Side-chain swaps in an antibody Fv designed against a PqqD family protein

Target, a PqqD family protein from Sphingomonadaceae: MTNKFQRADGVFDAPLYEATVLLSVETSRYHELNDVGARVWALLDVPKSSDELVAILAAEFEVTPEDCRADIDMFLASLRHRKLIREL

Starting Fv, with heavy (H:) and light (L:) chains each numbered sequentially: VH: QVQLQQSGAEVKKPGESLKISCEASGYNFPLYFLGWVRQMPGKGLEWMGIILPLASATRYSPPFQGQVTITADRSITTAYLEWSSLKASDTAMYYCARVGDYEPGYGFDPWGQGTLVTVSS VL: DIQMTQSPDSLAVSLGERATINCESSQTLFDSLDNGNFLAWYQQKPGQPPKLLISWASNRASGVPDRFSGSGSGTSFTLTISSLQAEDVAVYYCQQNYELPSTFGQGTRLEIK

Predicted starting complex, target first:
Amino acid sequence: MTNKFQRADGVFDAPLYEATVLLSVETSRYHELNDVGARVWALLDVPKSSDELVAILAAEFEVTPEDCRADIDMFLASLRHRKLIREL
Amino acid sequence: QVQLQQSGAEVKKPGESLKISCEASGYNFPLYFLGWVRQMPGKGLEWMGIILPLASATRYSPPFQGQVTITADRSITTAYLEWSSLKASDTAMYYCARVGDYEPGYGFDPWGQGTLVTVSS
Amino acid sequence: DIQMTQSPDSLAVSLGERATINCESSQTLFDSLDNGNFLAWYQQKPGQPPKLLISWASNRASGVPDRFSGSGSGTSFTLTISSLQAEDVAVYYCQQNYELPSTFGQGTRLEIK
């Protein structure tokens, strides 16, 4: 069972107004990211597991891994559904 | 005001190359998908493909994959549709159109005025 | 690929009467994460490019008269013109943007009876 994620091919990021947006040429869709989502996306410039993302973000936001894991996993599931990331 | 201005009508012979243009104004050209739509005489609308000018990333409908090339030049906010070797069956009206608002599920708005391409001997 | 089928192929409606155009997709166009249907309607008058009428199955585009409305969800969608005007003579197209390649319906020709 793979446990690392990477950015999907054909997905690009750009600043738009006060947010970061993802633009998928595979779907012709836009996906706005909040501050946490933008940070997760930045960290996926290299494949990372959910555990790795939780560890980094928990430290950055000064919260416990338990407090942020559900949000990060839900966010990753959303990105997979939108075909913005893929599981290795 | 968002506008798409297409190049003028073309009359060509089979085997000739052609590149038609769609000049965009009034919006942030690199960040909007731009599509091309074919309408053969008396027929409906056919989605040909799209480009994201930010990265020159393209996606084609299968019948058009390998038959045309979609490009963009961000410095002059212009998209192009190109044939390396035209066929009589390429005779049609060709529209460019901006894909969507930034909100999901959007269609084409606005459309260019169209470029009529006639290919005959 | 998603097939889009419009009905009828043509219709004639008296001025001031209701016109109804249907569009069926071979797959659902509803996305639960976006909570919306990826369907648009266009009007194309003779000699003109298409014009966006409806986005998200039911949202009127800017400048589109109130007599135009869209409804439906999933695989079945309807464009309604509540009181037909002479300037509404056109071909109407539905389009799905749920997945690529995007596809249009075959078009419905609307005439004044």

All structures and outcomes are computed, not measured, and each effect comes from comparing predicted interfaces.

1. For this binder, histidine in place of H:Phe33 and glycine in place of H:Tyr102 are predicted to hinder binding severely. In the starting design, H:Phe33 lies against target Leu23, Ser24, Val25, Ser28 and Tyr30, while H:Tyr102 covers target Leu16, Tyr17 and Tyr30. The candidate cannot be placed reliably on the target. Lost hydrophobic packing is a plausible cause, though the two swaps cannot be separated. The starting design remains the incumbent.

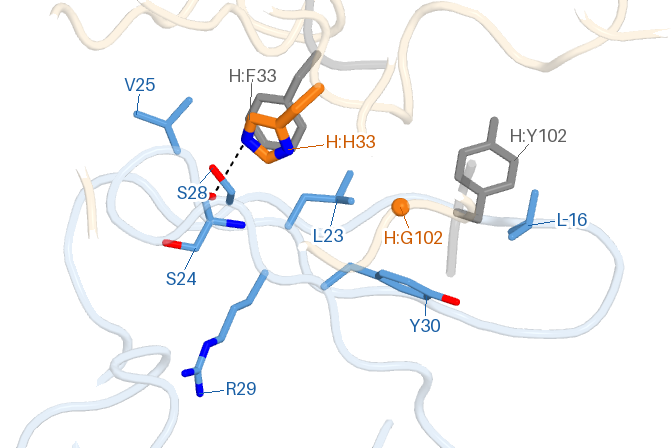
Histidine in place of H:Phe33 and glycine in place of H:Tyr102, with old side chains gray, new ones orange and target residues, including Leu16, Leu23 and Tyr30, blue. These views use one predicted model apiece and draw its polar contacts as dashes; the discussion ignores those that don't recur across predictions.

2. This candidate carries proline in place of H:Asp101 and aspartate in place of H:Glu103, and matches the incumbent in predicted binding. Neither position touches the target consistently before or after, which probably explains the tolerance. The swaps are not kept.

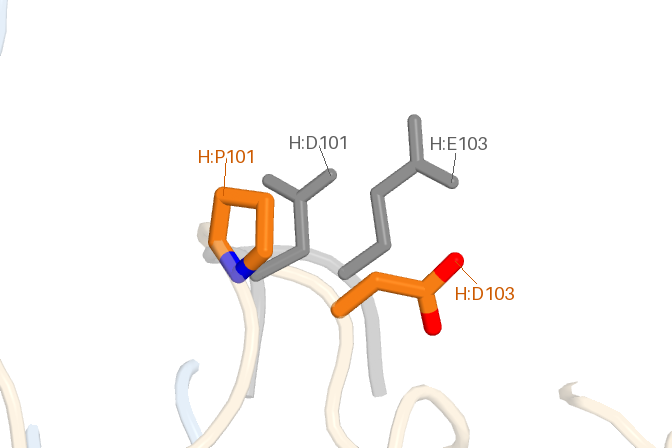
Proline in place of H:Asp101 and aspartate in place of H:Glu103, with no target residue near enough to draw.

3. With asparagine in place of L:Leu100, predicted binding rises. Leucine rests against target Glu26, Thr27 and Ser28. Asparagine still packs against the first two, and adds hydrogen bonds to target Ser28 and the Val25 backbone, plus a main-chain bond with Glu26. An amide seems to suit this polar stretch better than a hydrocarbon, even though L:Asp31 loses its salt bridge to target Arg29. This candidate becomes the incumbent.

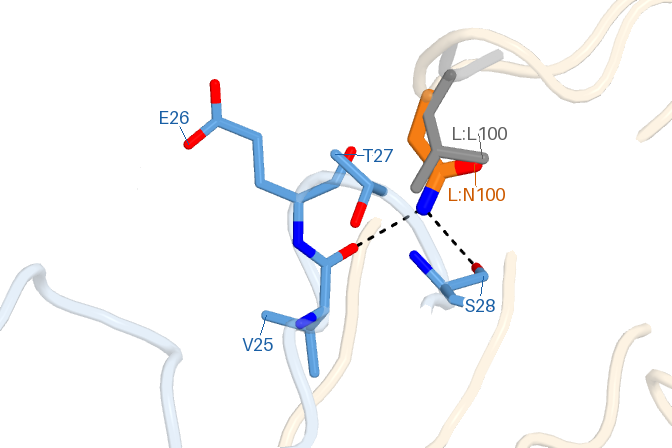
Asparagine in place of L:Leu100, beside target Val25, Glu26, Thr27 and Ser28.

4. The predicted effect of asparagine in place of H:Val99 is that binding stays put. Valine only grazes target Ser28, whereas asparagine hydrogen-bonds to its backbone. H:Ile50 meanwhile loses contact with target Val25, perhaps offsetting the new bond. The incumbent stands.

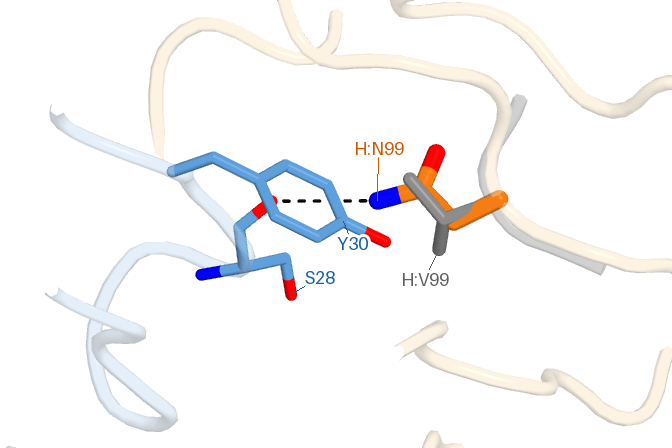
Asparagine in place of H:Val99, beside target Ser28 and Tyr30.

5. For this binder, phenylalanine in place of H:Leu31 is predicted to be binding-neutral. The ring settles against target Ala14 and Leu23, which leucine merely brushes. Other contacts shift both ways: H:Leu52 and H:Arg59 reach target Val25, but H:Ala57 leaves target Phe12 and L:Asn100 loses its main-chain bond with target Glu26. These changes may cancel, and the swap is dropped.

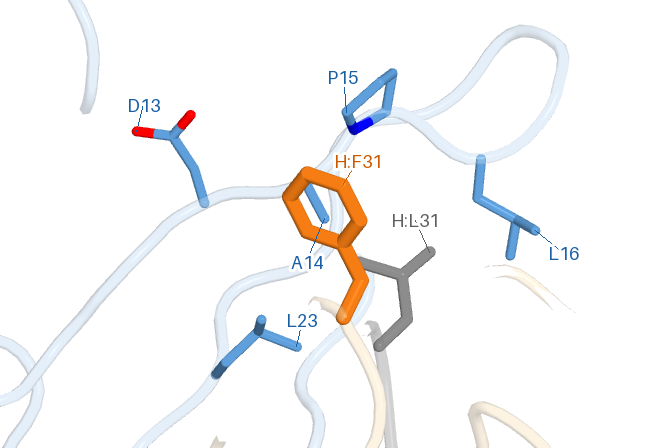
Phenylalanine in place of H:Leu31, near target Ala14, Pro15, Leu16 and Leu23.

6. This candidate carries phenylalanine in place of H:Leu52 and is predicted to underperform the incumbent. Both side chains meet target Phe12 and Leu23, so the extra bulk finds no new partner. H:Tyr32 gains packing, but H:Tyr102 leaves target Leu16 and L:Asn100 loses its main-chain bond with target Glu26. The ring may shift how the Fv sits, and leucine is retained.

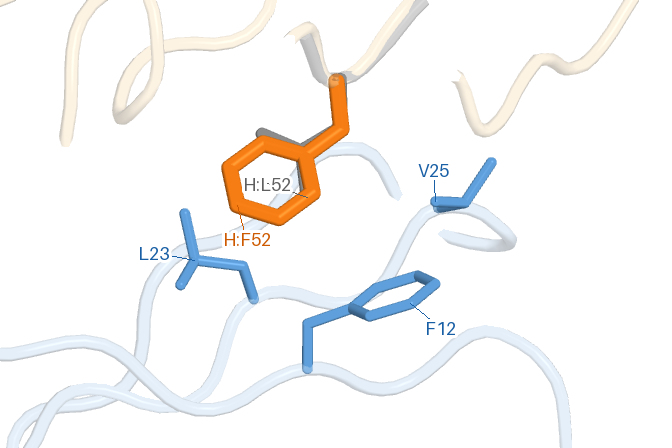
Phenylalanine in place of H:Leu52, beside target Phe12, Leu23 and Val25.

7. With proline in place of H:Ala57, predicted binding falls. Proline keeps alanine's contact with target Phe12 and adds Val25, while the main-chain bond between L:Asn100 and target Glu26 disappears. Candidate 5 loses that bond without penalty, so the contacts do not readily explain the decline. Alanine stays.

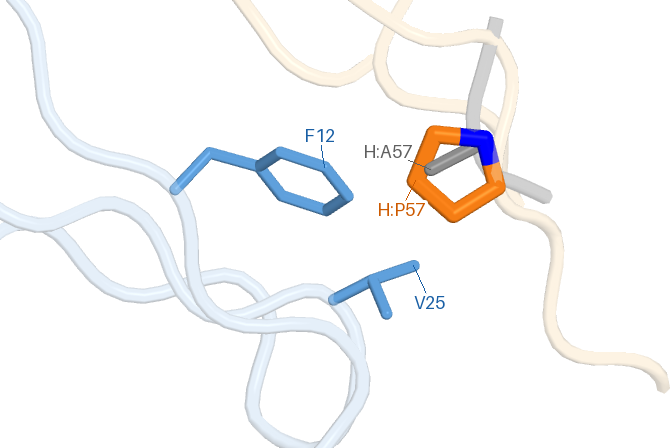
Proline in place of H:Ala57, beside target Phe12 and Val25.

8. The predicted effect of leucine in place of both H:Phe33 and H:Arg59 is that binding goes down. H:Leu33 retains packing against target Ser28 and the bond from its own backbone to target Tyr30, but gives up the rest of the ring's broad footprint. H:Leu59 meets target Val25, which arginine only skims. The smaller footprint is a likely cause, although neither swap is tested alone. Both are discarded.

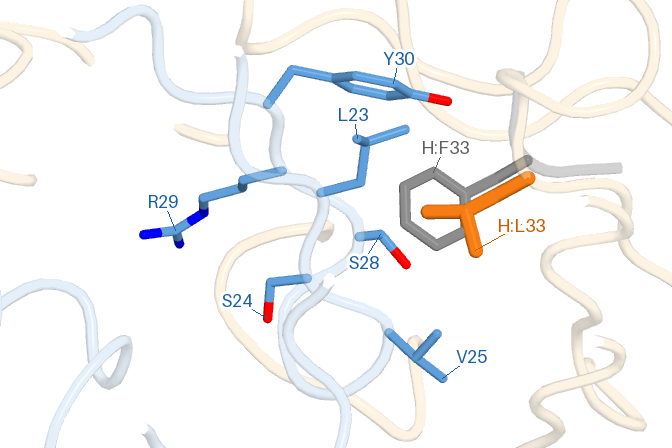
Leucine in place of H:Phe33, near target Leu23, Val25, Ser28 and Tyr30.

9. For this binder, isoleucine in place of both H:Leu31 and H:Tyr32 is computed to be binding-neutral. The original residues make only glancing contact. H:Ile31 gains a hydrogen bond from its backbone to target Tyr30, and H:Ile32 stays marginal, suggesting that these side chains matter little in this incumbent. Neither swap is adopted.

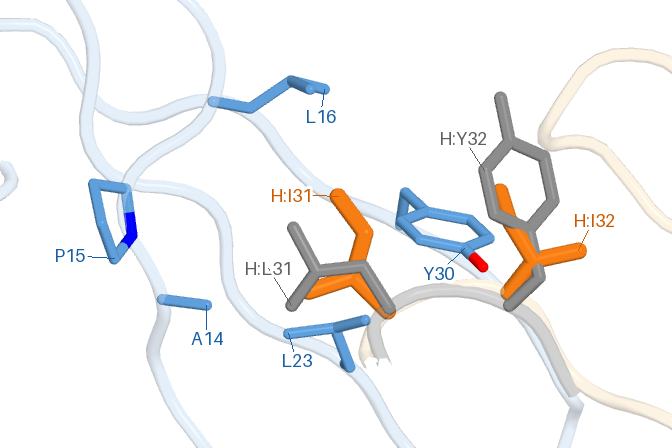
Isoleucine in place of H:Leu31 and H:Tyr32, near target Ala14, Leu16, Leu23 and Tyr30.

10. This candidate carries glutamate in place of H:Phe33 and lysine in place of H:Ala55, and falls far short of the incumbent in predicted binding. No dependable complex emerges. Phenylalanine normally covers the patch around target Leu23, Val25 and Tyr30, and alanine touches target Phe12. Both swaps bring charge to largely nonpolar surfaces, where shedding water is probably costly. They are rejected.

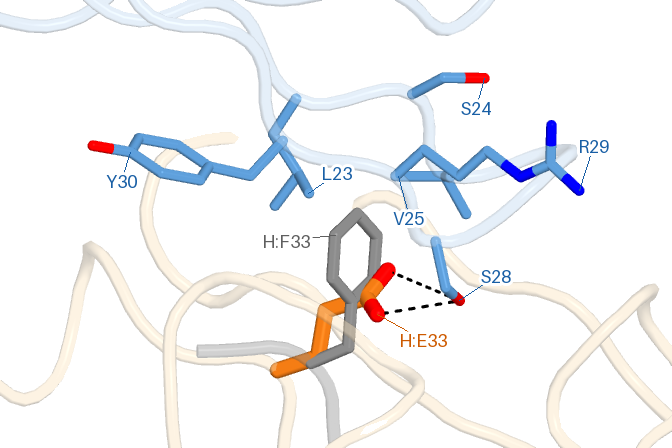
Glutamate in place of H:Phe33, near target Leu23, Val25, Ser28 and Tyr30.

11. With arginine in place of H:Leu52 and leucine in place of L:Tyr98, predicted binding falls sharply. In the incumbent, H:Leu52 sits against target Phe12 and Leu23, and the L:Tyr98 backbone bonds to target Arg29. The candidate's binding mode is too uncertain to assign contacts. A charge on the hydrophobic patch may be responsible, but losing the tyrosine could also unsettle its loop. The incumbent is unchanged.

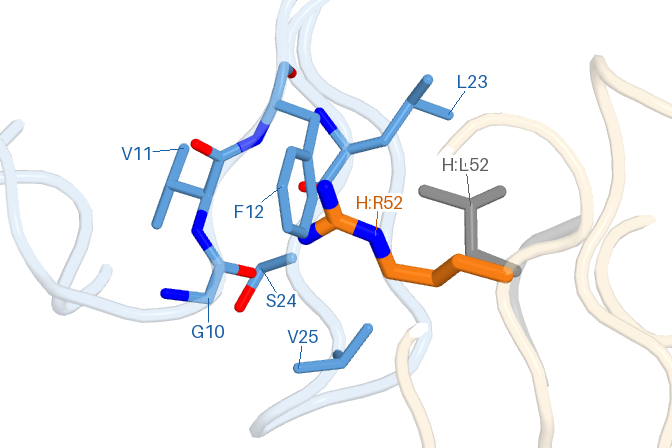
Arginine in place of H:Leu52, laid onto the earlier design's pose near target Phe12, Leu23 and Val25.

12. The expected effect of methionine in place of H:Tyr102 is that binding holds steady. Methionine lies against target Leu16 and Tyr30 just as tyrosine does, which suggests that this contact needs neither a ring nor a hydroxyl. The swap is not carried forward.

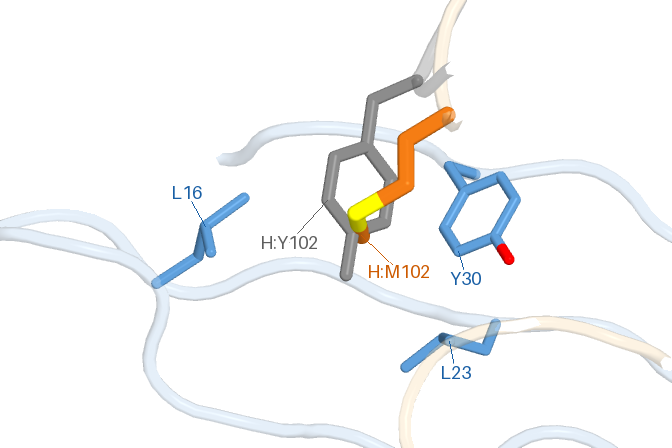
Methionine in place of H:Tyr102, beside target Leu16, Leu23 and Tyr30.

13. For this binder, histidine in place of H:Tyr102 and tyrosine in place of L:Ser102 are predicted to help binding. Histidine preserves the packing against target Leu16 and Tyr30. Where serine has no lasting contact, L:Tyr102 leans on target Ser28 and hydrogen-bonds to the backbones of Thr27 and Ser28, although L:Asn100 gives up bonds nearby. The tyrosine's longer reach plausibly contributes, but the gain belongs to the pair. Both swaps enter the incumbent.

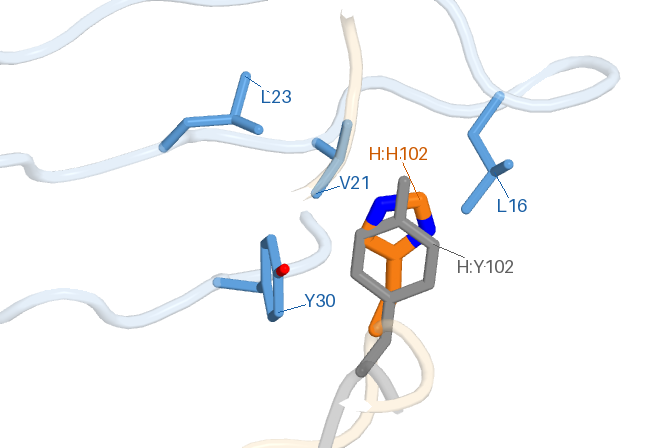
Histidine in place of H:Tyr102, beside target Leu16, Val21, Leu23 and Tyr30.

14. This candidate carries glutamine in place of H:Ile50 and isoleucine in place of H:Gly100, and trails the incumbent in predicted binding. Glutamine turns a faint contact with target Ser28 into a hydrogen bond, while H:Ile100, like glycine, scarcely reaches target Tyr30. Despite some gains nearby, H:Phe33 loses target Leu23 and Arg29, and H:Leu52 loses target Val25. That disturbed packing may outweigh the added bonds, and the pair is set aside.

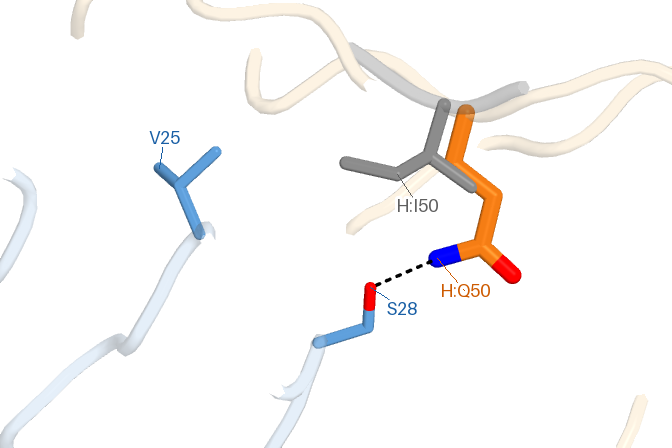
Glutamine in place of H:Ile50, beside target Val25 and Ser28.

15. With phenylalanine in place of L:Leu33 and glutamine in place of L:Asn100, predicted binding stays level. On the target helix, phenylalanine keeps Ser78 and His81 and trades Arg82 for Ala77. Glutamine retains the bonds to target Ser28 and the Glu26 backbone and adds one to the Val25 backbone, while L:Tyr102 loses its bond to target Ser28. Similar chemistry appears to do similar work, and the incumbent is retained.

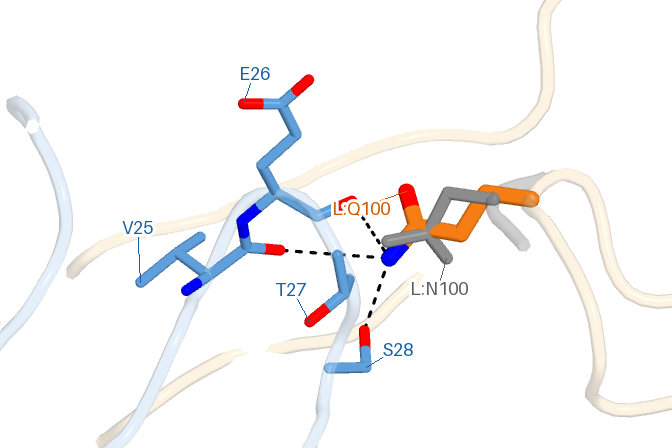
Glutamine in place of L:Asn100, beside target Val25, Glu26, Thr27 and Ser28.

16. The predicted effect of methionine in place of H:Asp101 and arginine in place of L:Asn97 is that binding goes up. Both original residues hardly meet the target. Methionine now packs against target Tyr30, and arginine bonds to target Arg29 through its own backbone. H:Tyr32 and H:Tyr106 also close in on target Tyr30, although H:His102 leaves it and light-chain bonds to target Ser28 lapse. A flexible nonpolar side chain may suit that ring better than a carboxylate, but neither swap is isolated. Both are kept.

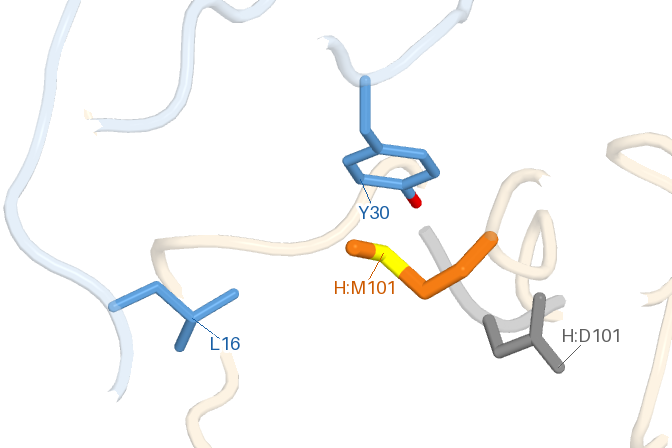
Methionine in place of H:Asp101 near target Leu16 and Tyr30, with the old binder laid onto the new pose.

17. For this binder, proline in place of H:Val99 is predicted to hinder binding greatly. Valine packs against target Tyr30 and bonds to it through the main chain, whereas proline makes only slight contact. H:Tyr32 and H:Met101 also come away from that residue, though H:His102 returns to it. Proline restricts the backbone and lacks an amide hydrogen, so it probably reshapes the loop in a way that asparagine in candidate 4 does not. Valine stays.

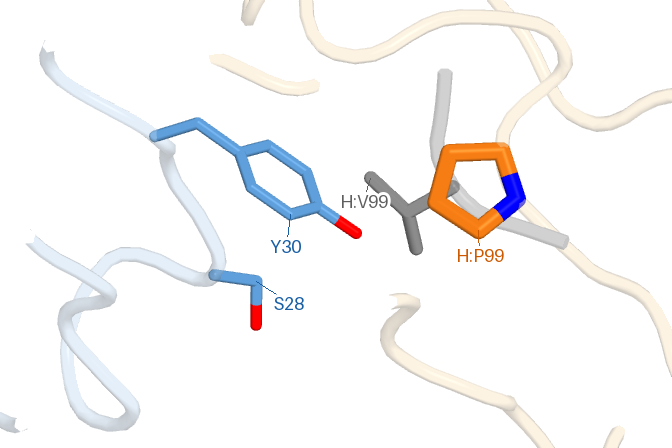
Proline in place of H:Val99, beside target Ser28 and Tyr30.

The best design overall is candidate 16, which is predicted to bind far better than the start and has a confidently modelled interface. It carries H:Met101, H:His102, L:Arg97, L:Asn100 and L:Tyr102.

Final Fv: VH: QVQLQQSGAEVKKPGESLKISCEASGYNFPLYFLGWVRQMPGKGLEWMGIILPLASATRYSPPFQGQVTITADRSITTAYLEWSSLKASDTAMYYCARVGMHEPGYGFDPWGQGTLVTVSS VL: DIQMTQSPDSLAVSLGERATINCESSQTLFDSLDNGNFLAWYQQKPGQPPKLLISWASNRASGVPDRFSGSGSGTSFTLTISSLQAEDVAVYYCQQRYENPYTFGQGTRLEIK

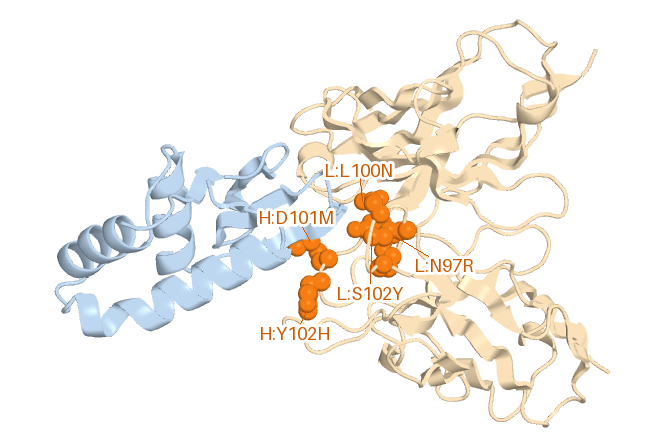
The whole final complex, with the target pale blue, the binder pale orange and side chains that differ from the start as orange spheres.

The predictions favor a heavy chain that covers target Phe12, Leu23, Val25 and Tyr30 with nonpolar side chains. H:Phe33 supplies a broad aromatic contact, while H:Leu52 and the small H:Ala55 and H:Ala57 fit against target Phe12. H:Tyr32, H:Val99, H:Met101 and H:Tyr106 surround target Tyr30. Positions H:31 and H:102 are more permissive.

In the light chain, they favor hydrogen-bonding groups that reach the backbone of target Glu26 and Thr27: an amide at L:100 and, on the evidence of a paired swap, tyrosine at L:102. The backbones of L:Arg97 and L:Tyr98 and the ring of L:Phe38 hold target Arg29. Along the helix, a hydrophobic residue at L:33 provides packing, L:Asp31 bonds to target His81, and L:Asp34 pairs with target Arg82.

The predictions disfavor proline at H:57 or H:99 and phenylalanine at H:52. Paired swaps also argue against replacing H:Phe33, putting charge on the hydrophobic patch, or combining glutamine at H:50 with isoleucine at H:100. An added hydrogen bond appears most useful when the central packing stays intact.